# Fitting an antibody to the helical face of an Hpt domain

How can one binder cover a greasy patch and also satisfy the charges beside it? This site on an Hpt domain protein from Pirellulaceae poses that problem: its helices display valines and alanine alongside aspartate, glutamates and arginines. Burying hydrocarbon is favorable, but burying a charge without a partner is costly.

Target sequence: MNPTPNSLPDLRQLNQRLALHGVRVQAFLDGLTPRLDQLVRAVAEGNMAEVGRTSHFIHRCCDVYGYDDLAVKAGEVCQAAAACESMEVVGRKVVRLVGAFGRTSEGGQVTMAT

Starting antibody Fv: VH: QVQLQQSRAELARPGASVKMSCKASGYTPTIDYMQWVKQRPGQALEWIGYIIINAIYTKNNQKFKDKATLTADKSSSTAYMQLSSLTSDDSAVYYCARSDNKRRYWGQGTTLTVSS VL: DIVLTQSPAILSVTPGDSVSLSCRASQSVGNRLHWYQQRSHESPRLLITYATKLASGIPSRFSGNGSGTDFTLNINSVETEDFGMYFCQQSYSTVLTFGGGTKLEIK

Computed backbone of the complex, before any changes:
Amino acid sequence: MNPTPNSLPDLRQLNQRLALHGVRVQAFLDGLTPRLDQLVRAVAEGNMAEVGRTSHFIHRCCDVYGYDDLAVKAGEVCQAAAACESMEVVGRKVVRLVGAFGRTSEGGQVTMAT
Amino acid sequence: QVQLQQSRAELARPGASVKMSCKASGYTPTIDYMQWVKQRPGQALEWIGYIIINAIYTKNNQKFKDKATLTADKSSSTAYMQLSSLTSDDSAVYYCARSDNKRRYWGQGTTLTVSS
Amino acid sequence: DIVLTQSPAILSVTPGDSVSLSCRASQSVGNRLHWYQQRSHESPRLLITYATKLASGIPSRFSGNGSGTDFTLNINSVETEDFGMYFCQQSYSTVLTFGGGTKLEIK
């Protein structure tokens, strides 16, 4: 919930903030890529304990940094693992999370470029 | 039941590009995870990267980021790997591989020979 | 990258012998160590996953143990079909790596 400004900010300052935000988003996503790789491999190898741990870490990071869609999807993986759902069910949730990571990274880059 | 069918052996000249394929059949995986591995005689296997076909997400070993491009066709369950700017060091057998639970499936391999 | 060092490089045995193959990682990989067999002109075949778990369809004469940095593949009473190359592979890091292999050959 960001308050709406009641006046127009300096355009140079606004442009600088947008550029910095884009860099921070990409750095955050790049820092989580190893965890995403761990999660994908854990599903492929049938390691539910690791799925739970890794998705929980991703969930907390995304939640703390305000990436709500990613946090919801990672939380669903973590909850499914904790509820002892089948790896088939958990894997489908991981596919949704992985796809969202790809779109978020791509969207951030496109926004910064234009 | 599960089969990974790879494309035919390739002969190429230095500087060219080749695109090889790996078609999966026999079941619908929970994660459509497909890995690529390089094997040269007398050397350790090298992991190139993976693609998740049903999410269109790829991850390359940094060593191969400018060499190998991974793509897929979800409708045909086919993964592709394109190798560019070929050199003799690219001569190898290339495998696709897939994991589920307690099983690992491997294609039969595609041999690439790069010679002048 | 995590280096996996396999020893011995070559192991010559007679069918019926029991053998142990070693894989040592340059840093801890927990239990994320897997063993493959590769016969001449064939694709790799998974034997052991997660250091100790027997893969589907693999005879019980194969077993694995270890954790962290030191891992062992055991073959109890080698059969003629067991000759070939054996590789360990780690899945702990983002970059998957393989050992250089141990060749199991007939004495």
């Amino acid at each position: 919930m960001n308050p709406t400004p009641n006046s127009l900010p300096d355009l140079r300052q606004l442009n600088q903030r947008l550029a910095l935000h884009g860099v921070r988003v990409q750095a955050f996503l790049d820092g989580l890529t190893p965890r995403l790789d761990q999660l994908v491999r854990a599903v492929a190898e049938g390691n539910m304990a690791e799925v739970g741990r890794t998705s929980h870490f991703i969930h907390r990071c995304c939640d703390v940094y305000g990436y709500d869609d990613l946090a919801v999807k990672a939380g669903e993986v973590c909850q499914a693992a904790a509820a002892c759902e089948s790896m088939e069910v958990v894997g489908r949730k991981v596919v949704r999370l992985v796809g969202a990571f790809g779109r978020t990274s791509e969207g951030g880059q496109v926004t910064m470029a234009t | 039941q599960v089969q990974l069918q790879q494309s035919r052996a390739e002969l190429a000249r230095p500087g060219a590009s080749v695109k090889m394929s790996c078609k999966a059949s026999g079941y619908t995986p929970t994660i459509d995870y497909m890995q690529w591995v390089k094997q040269r005689p007398g050397q350790a296997l090298e992991w190139i990267g993976y693609i998740i076909i049903n999410a269109i997400y790829t991850k390359n070993n940094q060593k191969f980021k400018d060499k190998a491009t991974l793509t897929a066709d979800k409708s045909s369950s086919t993964a592709y790997m394109q190798l560019s700017s070929l050199t003799s060091d690219d001569s190898a057998v290339y495998y696709c591989a897939r994991s589920d639970n307690k099983r690992r499936y491997w294609g039969q391999g595609t041999t690439l020979t790069v010679s002048s | 990258d995590i280096v996996l060092t396999q020893s011995p490089a070559i192991l010559s045995v007679t069918p019926g012998d029991s053998v142990s193959l070693s894989c040592r990682a340059s840093q801890s990989v927990g239990n994320r160590l897997h063993w493959y067999q590769q016969r001449s002109h064939e694709s790799p075949r998974l034997l052991i996953t997660y250091a100790t778990k027997l893969a589907s369809g693999i005879p019980s004469r194969f077993s694995g143990n270890g954790s962290g940095t030191d891992f062992t593949l055991n073959i109890n009473s080698v059969e003629t079909e067991d000759f070939g190359m054996y590789f360990c592979q780690q899945s702990y890091s983002t970059v998957l790596t393989f050992g250089g292999g141990t060749k199991l050959e007939i004495k």

Residues are numbered sequentially along each chain, without an antibody numbering scheme. Every structure and outcome here is computed rather than measured. Each mutant is made from, and compared with, the template, meaning the best design so far.

## 1. Heavy-chain p.Ile31Glu

What does a negative charge do at this CDR-H1 position?

Result: Predicted affinity falls. Heavy-chain Ile31 rests against target Val43, Gly91, Val94 and Val95. The mutant cannot be placed reliably, but glutamate probably suits this nonpolar patch poorly.

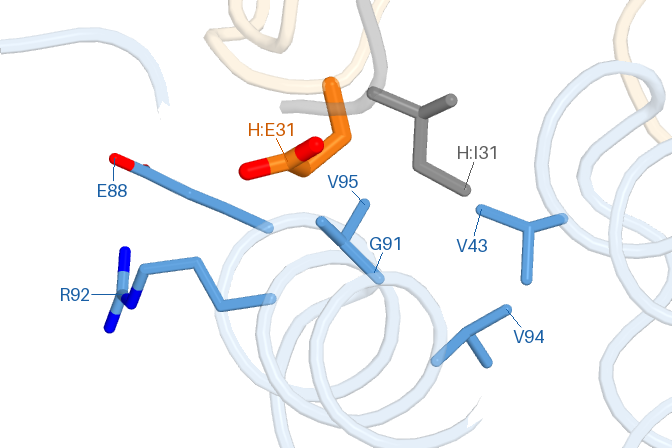
Heavy-chain p.Ile31Glu near target Val43, Gly91, Val94 and Val95, with the old side chain gray, the new one orange and target residues blue. Dashes in these pictures mark polar contacts in a single prediction; some don't hold up in repeat predictions, and the text doesn't count them.

## 2. Heavy-chain p.Ile31His

How does a polar ring fare in the same place?

Result: The modelled interaction gets weaker, and no dependable pose emerges. Histidine is usually uncharged, so polarity alone may be unwelcome among the target's valines.

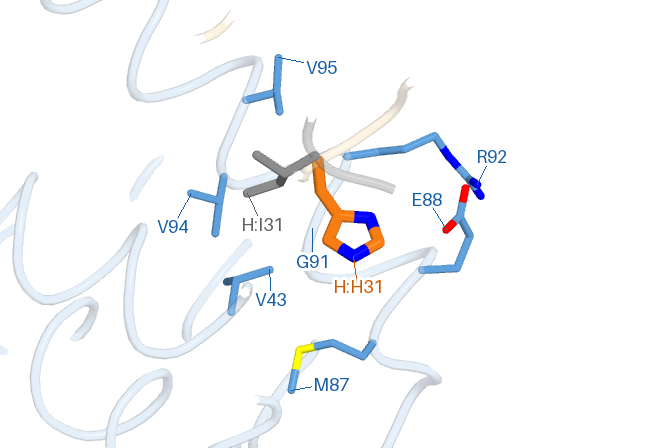
Heavy-chain p.Ile31His near target Val43, Gly91, Val94 and Val95.

## 3. Heavy-chain p.Thr30Ile

What if the neighboring threonine trades its hydroxyl for more hydrocarbon?

Result: This replacement is predicted to diminish binding. Heavy-chain Thr30 touches target Glu88 and Gly91. Isoleucine may be too bulky or greasy beside that glutamate, though the mutant's placement is too uncertain to tell.

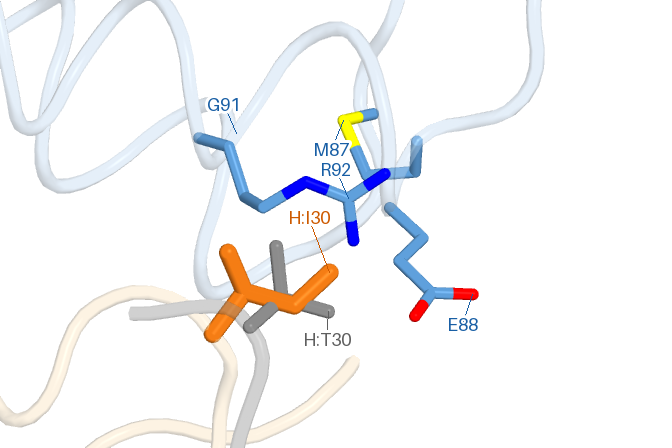
Heavy-chain p.Thr30Ile beside target Met87, Glu88, Gly91 and Arg92.

## 4. Heavy-chain p.Tyr50Ile and light-chain p.Leu96Arg

What happens when CDR-H2 takes an isoleucine and CDR-L3 an arginine?

Result: Predicted affinity drops. In the template, heavy-chain Tyr50 hydrogen-bonds to target Asp37 and touches Val40, while light-chain Leu96 lies against target Arg41. Isoleucine cannot make that bond, and arginine might repel Arg41. The mutant has no reliable pose, and the two effects cannot be separated.

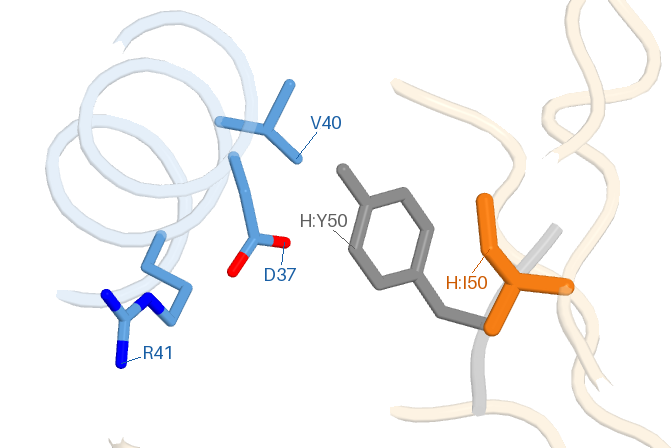
Heavy-chain p.Tyr50Ile with target Asp37, Val40 and Arg41.

## 5. Heavy-chain p.Asp100Glu

Does lengthening an acid in CDR-H3 matter?

Result: Predicted affinity is about the same, so the template stays. Either side chain only grazes target Ala44, which probably explains the indifference, although a few contacts change elsewhere.

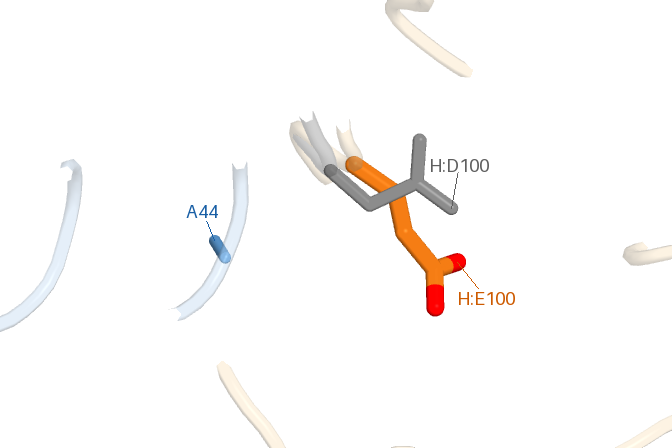
Heavy-chain p.Asp100Glu near target Ala44, with the old binder laid onto the new pose.

## 6. Heavy-chain p.Tyr50Asn

How does a short amide compare with tyrosine in CDR-H2?

Result: The modelled interaction weakens, with no trustworthy pose. Asparagine can donate hydrogen bonds, but it is probably too short to reach target Asp37 as tyrosine does.

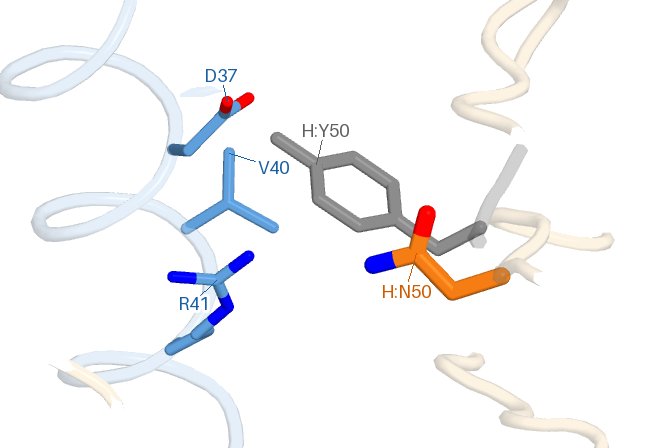
Heavy-chain p.Tyr50Asn with target Asp37, Val40 and Arg41.

## 7. Heavy-chain p.Tyr33Leu

What follows when an aromatic ring in CDR-H1 becomes a branched hydrocarbon?

Result: Predicted affinity rises, and this mutant becomes the template. Tyrosine touches target Val40 and Ala44, whereas leucine keeps only Ala44. The antibody shifts: light-chain Thr94 gains a hydrogen bond to target Asp37, heavy-chain Tyr57 reaches target Val110, and heavy-chain Tyr50 leaves target Val40. The smaller side chain may help by letting the whole interface resettle.

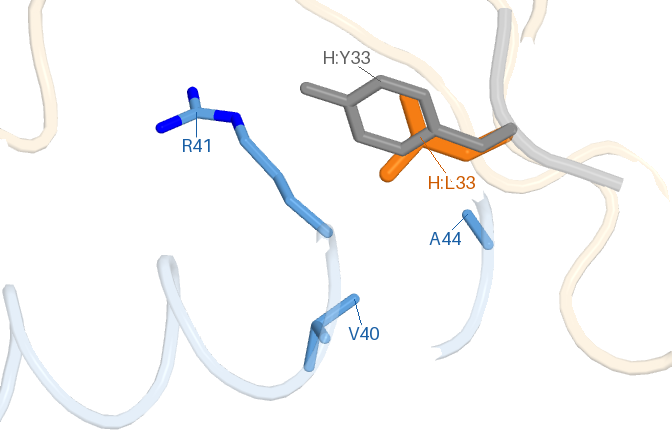
Heavy-chain p.Tyr33Leu near target Val40, Arg41 and Ala44, with the old binder laid onto the new pose.

## 8. Heavy-chain p.Ser99Leu

What does leucine do in place of a CDR-H3 serine?

Result: It is predicted to diminish binding. Heavy-chain Ser99 now sits against target Glu45, where a larger, nonpolar group could crowd the acid. No credible pose is available to confirm this.

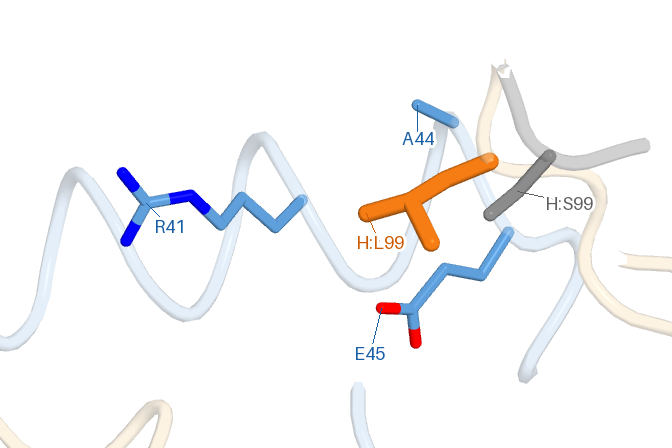
Heavy-chain p.Ser99Leu near target Arg41, Ala44 and Glu45, with the mutant laid onto the earlier design's pose.

## 9. Heavy-chain p.Ile31Phe

How does a large nonpolar ring fare at position 31?

Result: The modelled interaction gets stronger, and the replacement is carried forward. In the template, isoleucine reaches only target Val40 and Val43. With another shift in pose, phenylalanine covers both, plus Ala44, Gly91, Val94 and Val95. Its broad ring plausibly buries this patch without the polarity of glutamate or histidine. Elsewhere, heavy-chain Tyr50 regains target Val40, while light-chain contacts with target Gln38 disappear.

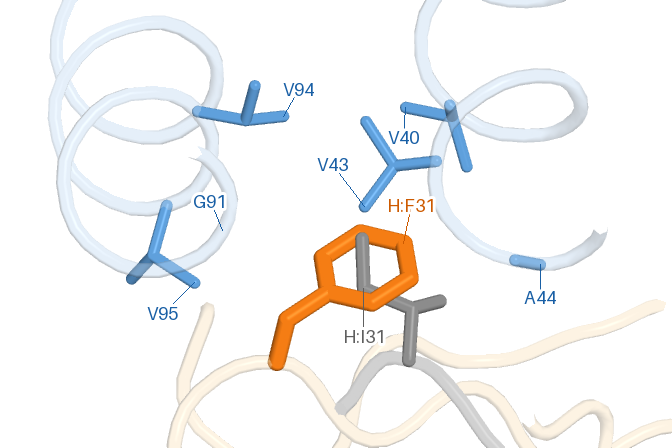
Heavy-chain p.Ile31Phe among target Val40, Val43, Ala44, Gly91, Val94 and Val95.

## 10. Light-chain p.Tyr50Arg and p.Leu96Arg

What comes of adding positive charges to both CDR-L2 and CDR-L3?

Result: Predicted affinity hardly moves, and neither replacement is kept. Light-chain Arg96 trades leucine's contact with target Arg41 for a salt bridge to Asp37. However, light-chain Arg50 only brushes target Glu45, to which tyrosine makes a hydrogen bond. Gain and loss may cancel.

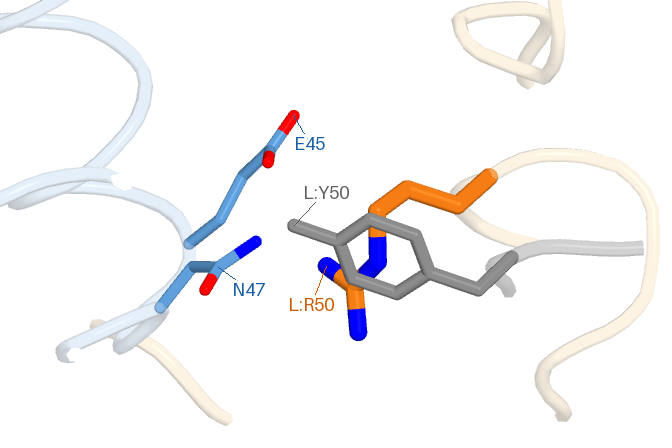
Light-chain p.Tyr50Arg beside target Glu45 and Asn47.

## 11. Heavy-chain p.Tyr50Ile

How does this replacement behave alone, on the current template?

Result: Predicted affinity falls sharply. Tyrosine hydrogen-bonds to target Asp37 and touches Val40, while the mutant finds no convincing placement. Together with the asparagine mutant, this suggests the position needs both reach and a hydrogen-bond donor.

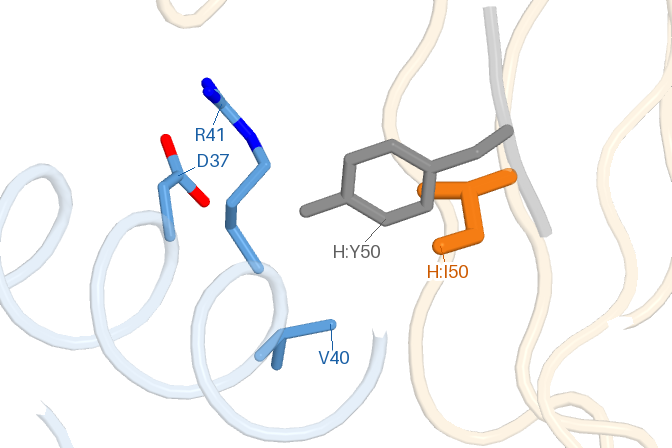
Heavy-chain p.Tyr50Ile near target Asp37, Val40 and Arg41.

## 12. Heavy-chain p.Asn54Asp

What if a CDR-H2 amide becomes an acid of similar shape?

Result: The modelled interaction gets much weaker. Asparagine only skims target Val95, whereas aspartate lies against it, and heavy-chain Tyr57 loses contact with target Leu36. The likely cost is stripping water from a charge beside a nonpolar side chain.

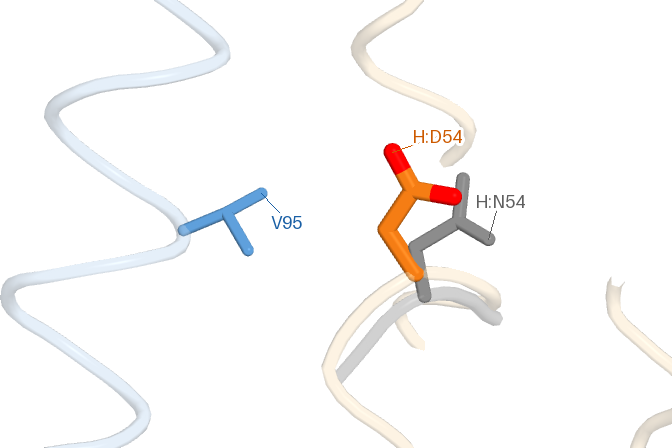
Heavy-chain p.Asn54Asp beside target Val95.

## 13. Heavy-chain p.Tyr50Arg and p.Asn101Gly

What do arginine in CDR-H2 and glycine in CDR-H3 do together?

Result: The pair is predicted to boost binding greatly, and both enter the template. Heavy-chain Arg50 replaces tyrosine's hydrogen bond to target Asp37 with a salt bridge, despite lying against the target's like-charged Arg41. Heavy-chain Tyr57 also gains a hydrogen bond to target Asp37 and contact with Val40.

Heavy-chain Gly101 loses asparagine's backbone hydrogen bond to target Ala44 and makes only glancing contacts, while light-chain Thr94 and Leu96 lose interactions with target Arg41. Better pairing of Asp37 is a plausible explanation, but neither replacement is tested alone, so neither can take the credit.

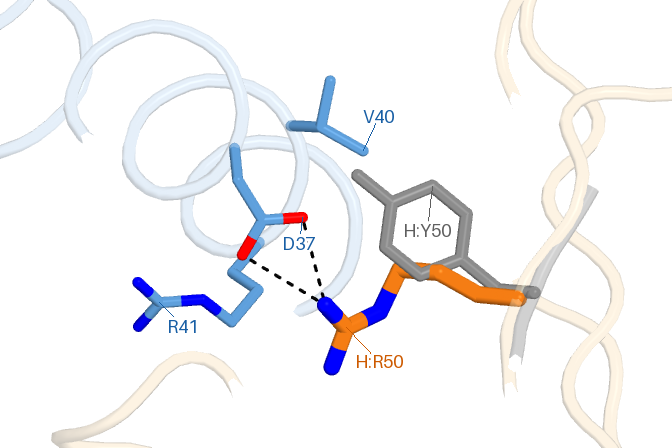
Heavy-chain p.Tyr50Arg with target Asp37, Val40 and Arg41.

## 14. Light-chain p.Thr94Ser

Does removing a methyl group in CDR-L3 matter?

Result: Predicted affinity holds roughly steady, and the template keeps threonine. Threonine hydrogen-bonds to target Asp37, while serine scarcely reaches it or Arg41. That bond may be dispensable because the heavy chain already supplies Asp37 with partners.

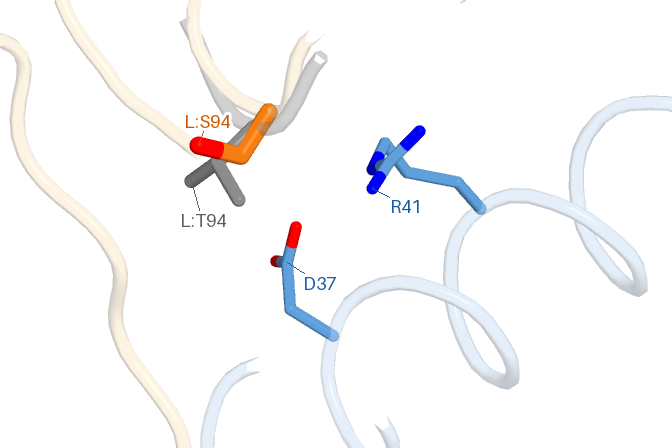
Light-chain p.Thr94Ser near target Asp37 and Arg41.

## 15. Heavy-chain p.Ser99Gln

How does a longer polar side chain fare at position 99?

Result: Predicted affinity falls. Serine hydrogen-bonds to the backbone of target Ala44, whereas glutamine rests on Glu45. Heavy-chain Gly101 gains a backbone bond to target Ala44, but heavy-chain Tyr27 and light-chain Tyr92 lose their bonds to target Glu88 and Arg41, respectively. Since leucine also does poorly here, size is the likely problem.

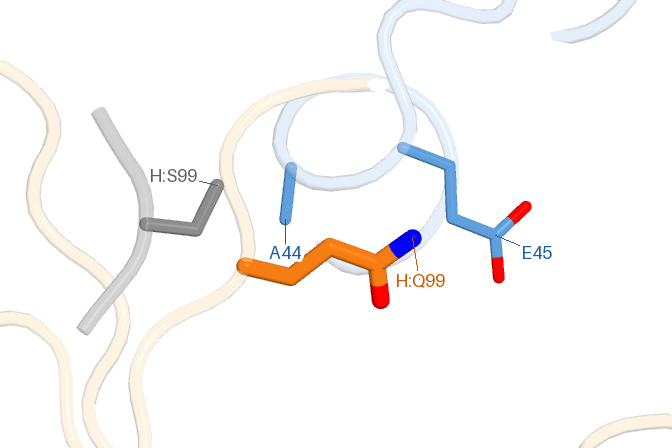
Heavy-chain p.Ser99Gln beside target Ala44 and Glu45.

## 16. Heavy-chain p.Thr30Pro

What does proline's rigid ring do in CDR-H1?

Result: It is predicted to diminish binding greatly. Threonine now touches target Arg92 and Val95, while proline meets Glu88 instead. Heavy-chain Tyr27 loses its hydrogen bond to that glutamate, and light-chain Tyr50 no longer lies against target Glu45. Proline may reshape the loop, and like isoleucine it lacks threonine's hydroxyl.

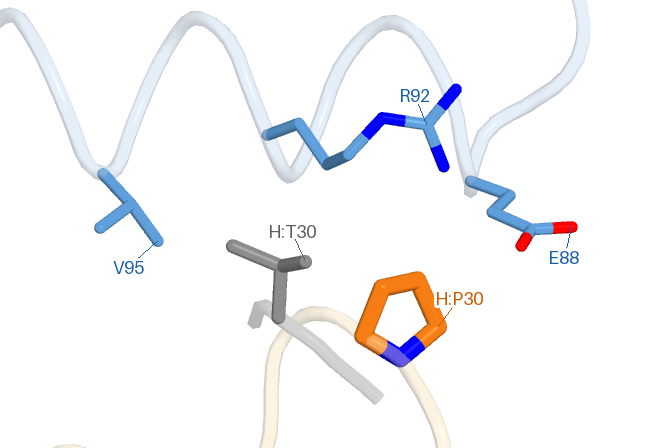
Heavy-chain p.Thr30Pro near target Glu88, Arg92 and Val95.

## What this target wants

The best design is mutant 13, which carries heavy-chain p.Ile31Phe, p.Tyr33Leu, p.Tyr50Arg and p.Asn101Gly with an unchanged light chain. Its predicted affinity is far above that of the start, although its modelled interface is only moderately certain.

Final sequences: VH: QVQLQQSRAELARPGASVKMSCKASGYTPTFDLMQWVKQRPGQALEWIGRIIINAIYTKNNQKFKDKATLTADKSSSTAYMQLSSLTSDDSAVYYCARSDGKRRYWGQGTTLTVSS VL: DIVLTQSPAILSVTPGDSVSLSCRASQSVGNRLHWYQQRSHESPRLLITYATKLASGIPSRFSGNGSGTDFTLNINSVETEDFGMYFCQQSYSTVLTFGGGTKLEIK

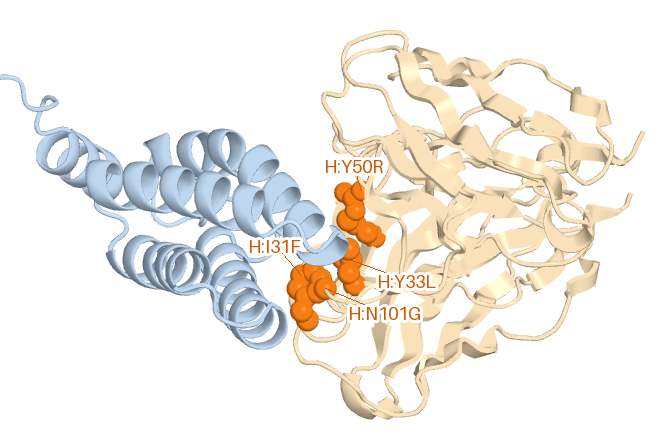
The whole final complex, with the target pale blue, the binder pale orange and side chains that differ from the start as orange spheres.

On the target's valine-rich patch, the predictions favor a broad nonpolar ring at heavy-chain 31, with leucine rather than tyrosine at heavy-chain 33. For target Asp37, they favor a long hydrogen-bond donor at heavy-chain 50, supported by heavy-chain Tyr57. The best combination tried puts arginine at 50 and glycine at heavy-chain 101.

The predictions also favor keeping a small serine at heavy-chain 99 and threonine at heavy-chain 30. The light chain supplies further polar partners: its Tyr50 and Ser91 hydrogen-bond to target Glu45, and its Arg32 pairs with target Glu50.

The heavy-chain choices they disfavor are polar or charged groups at 31, isoleucine or proline at 30, short side chains at 50, an acid at 54 and bulk at 99.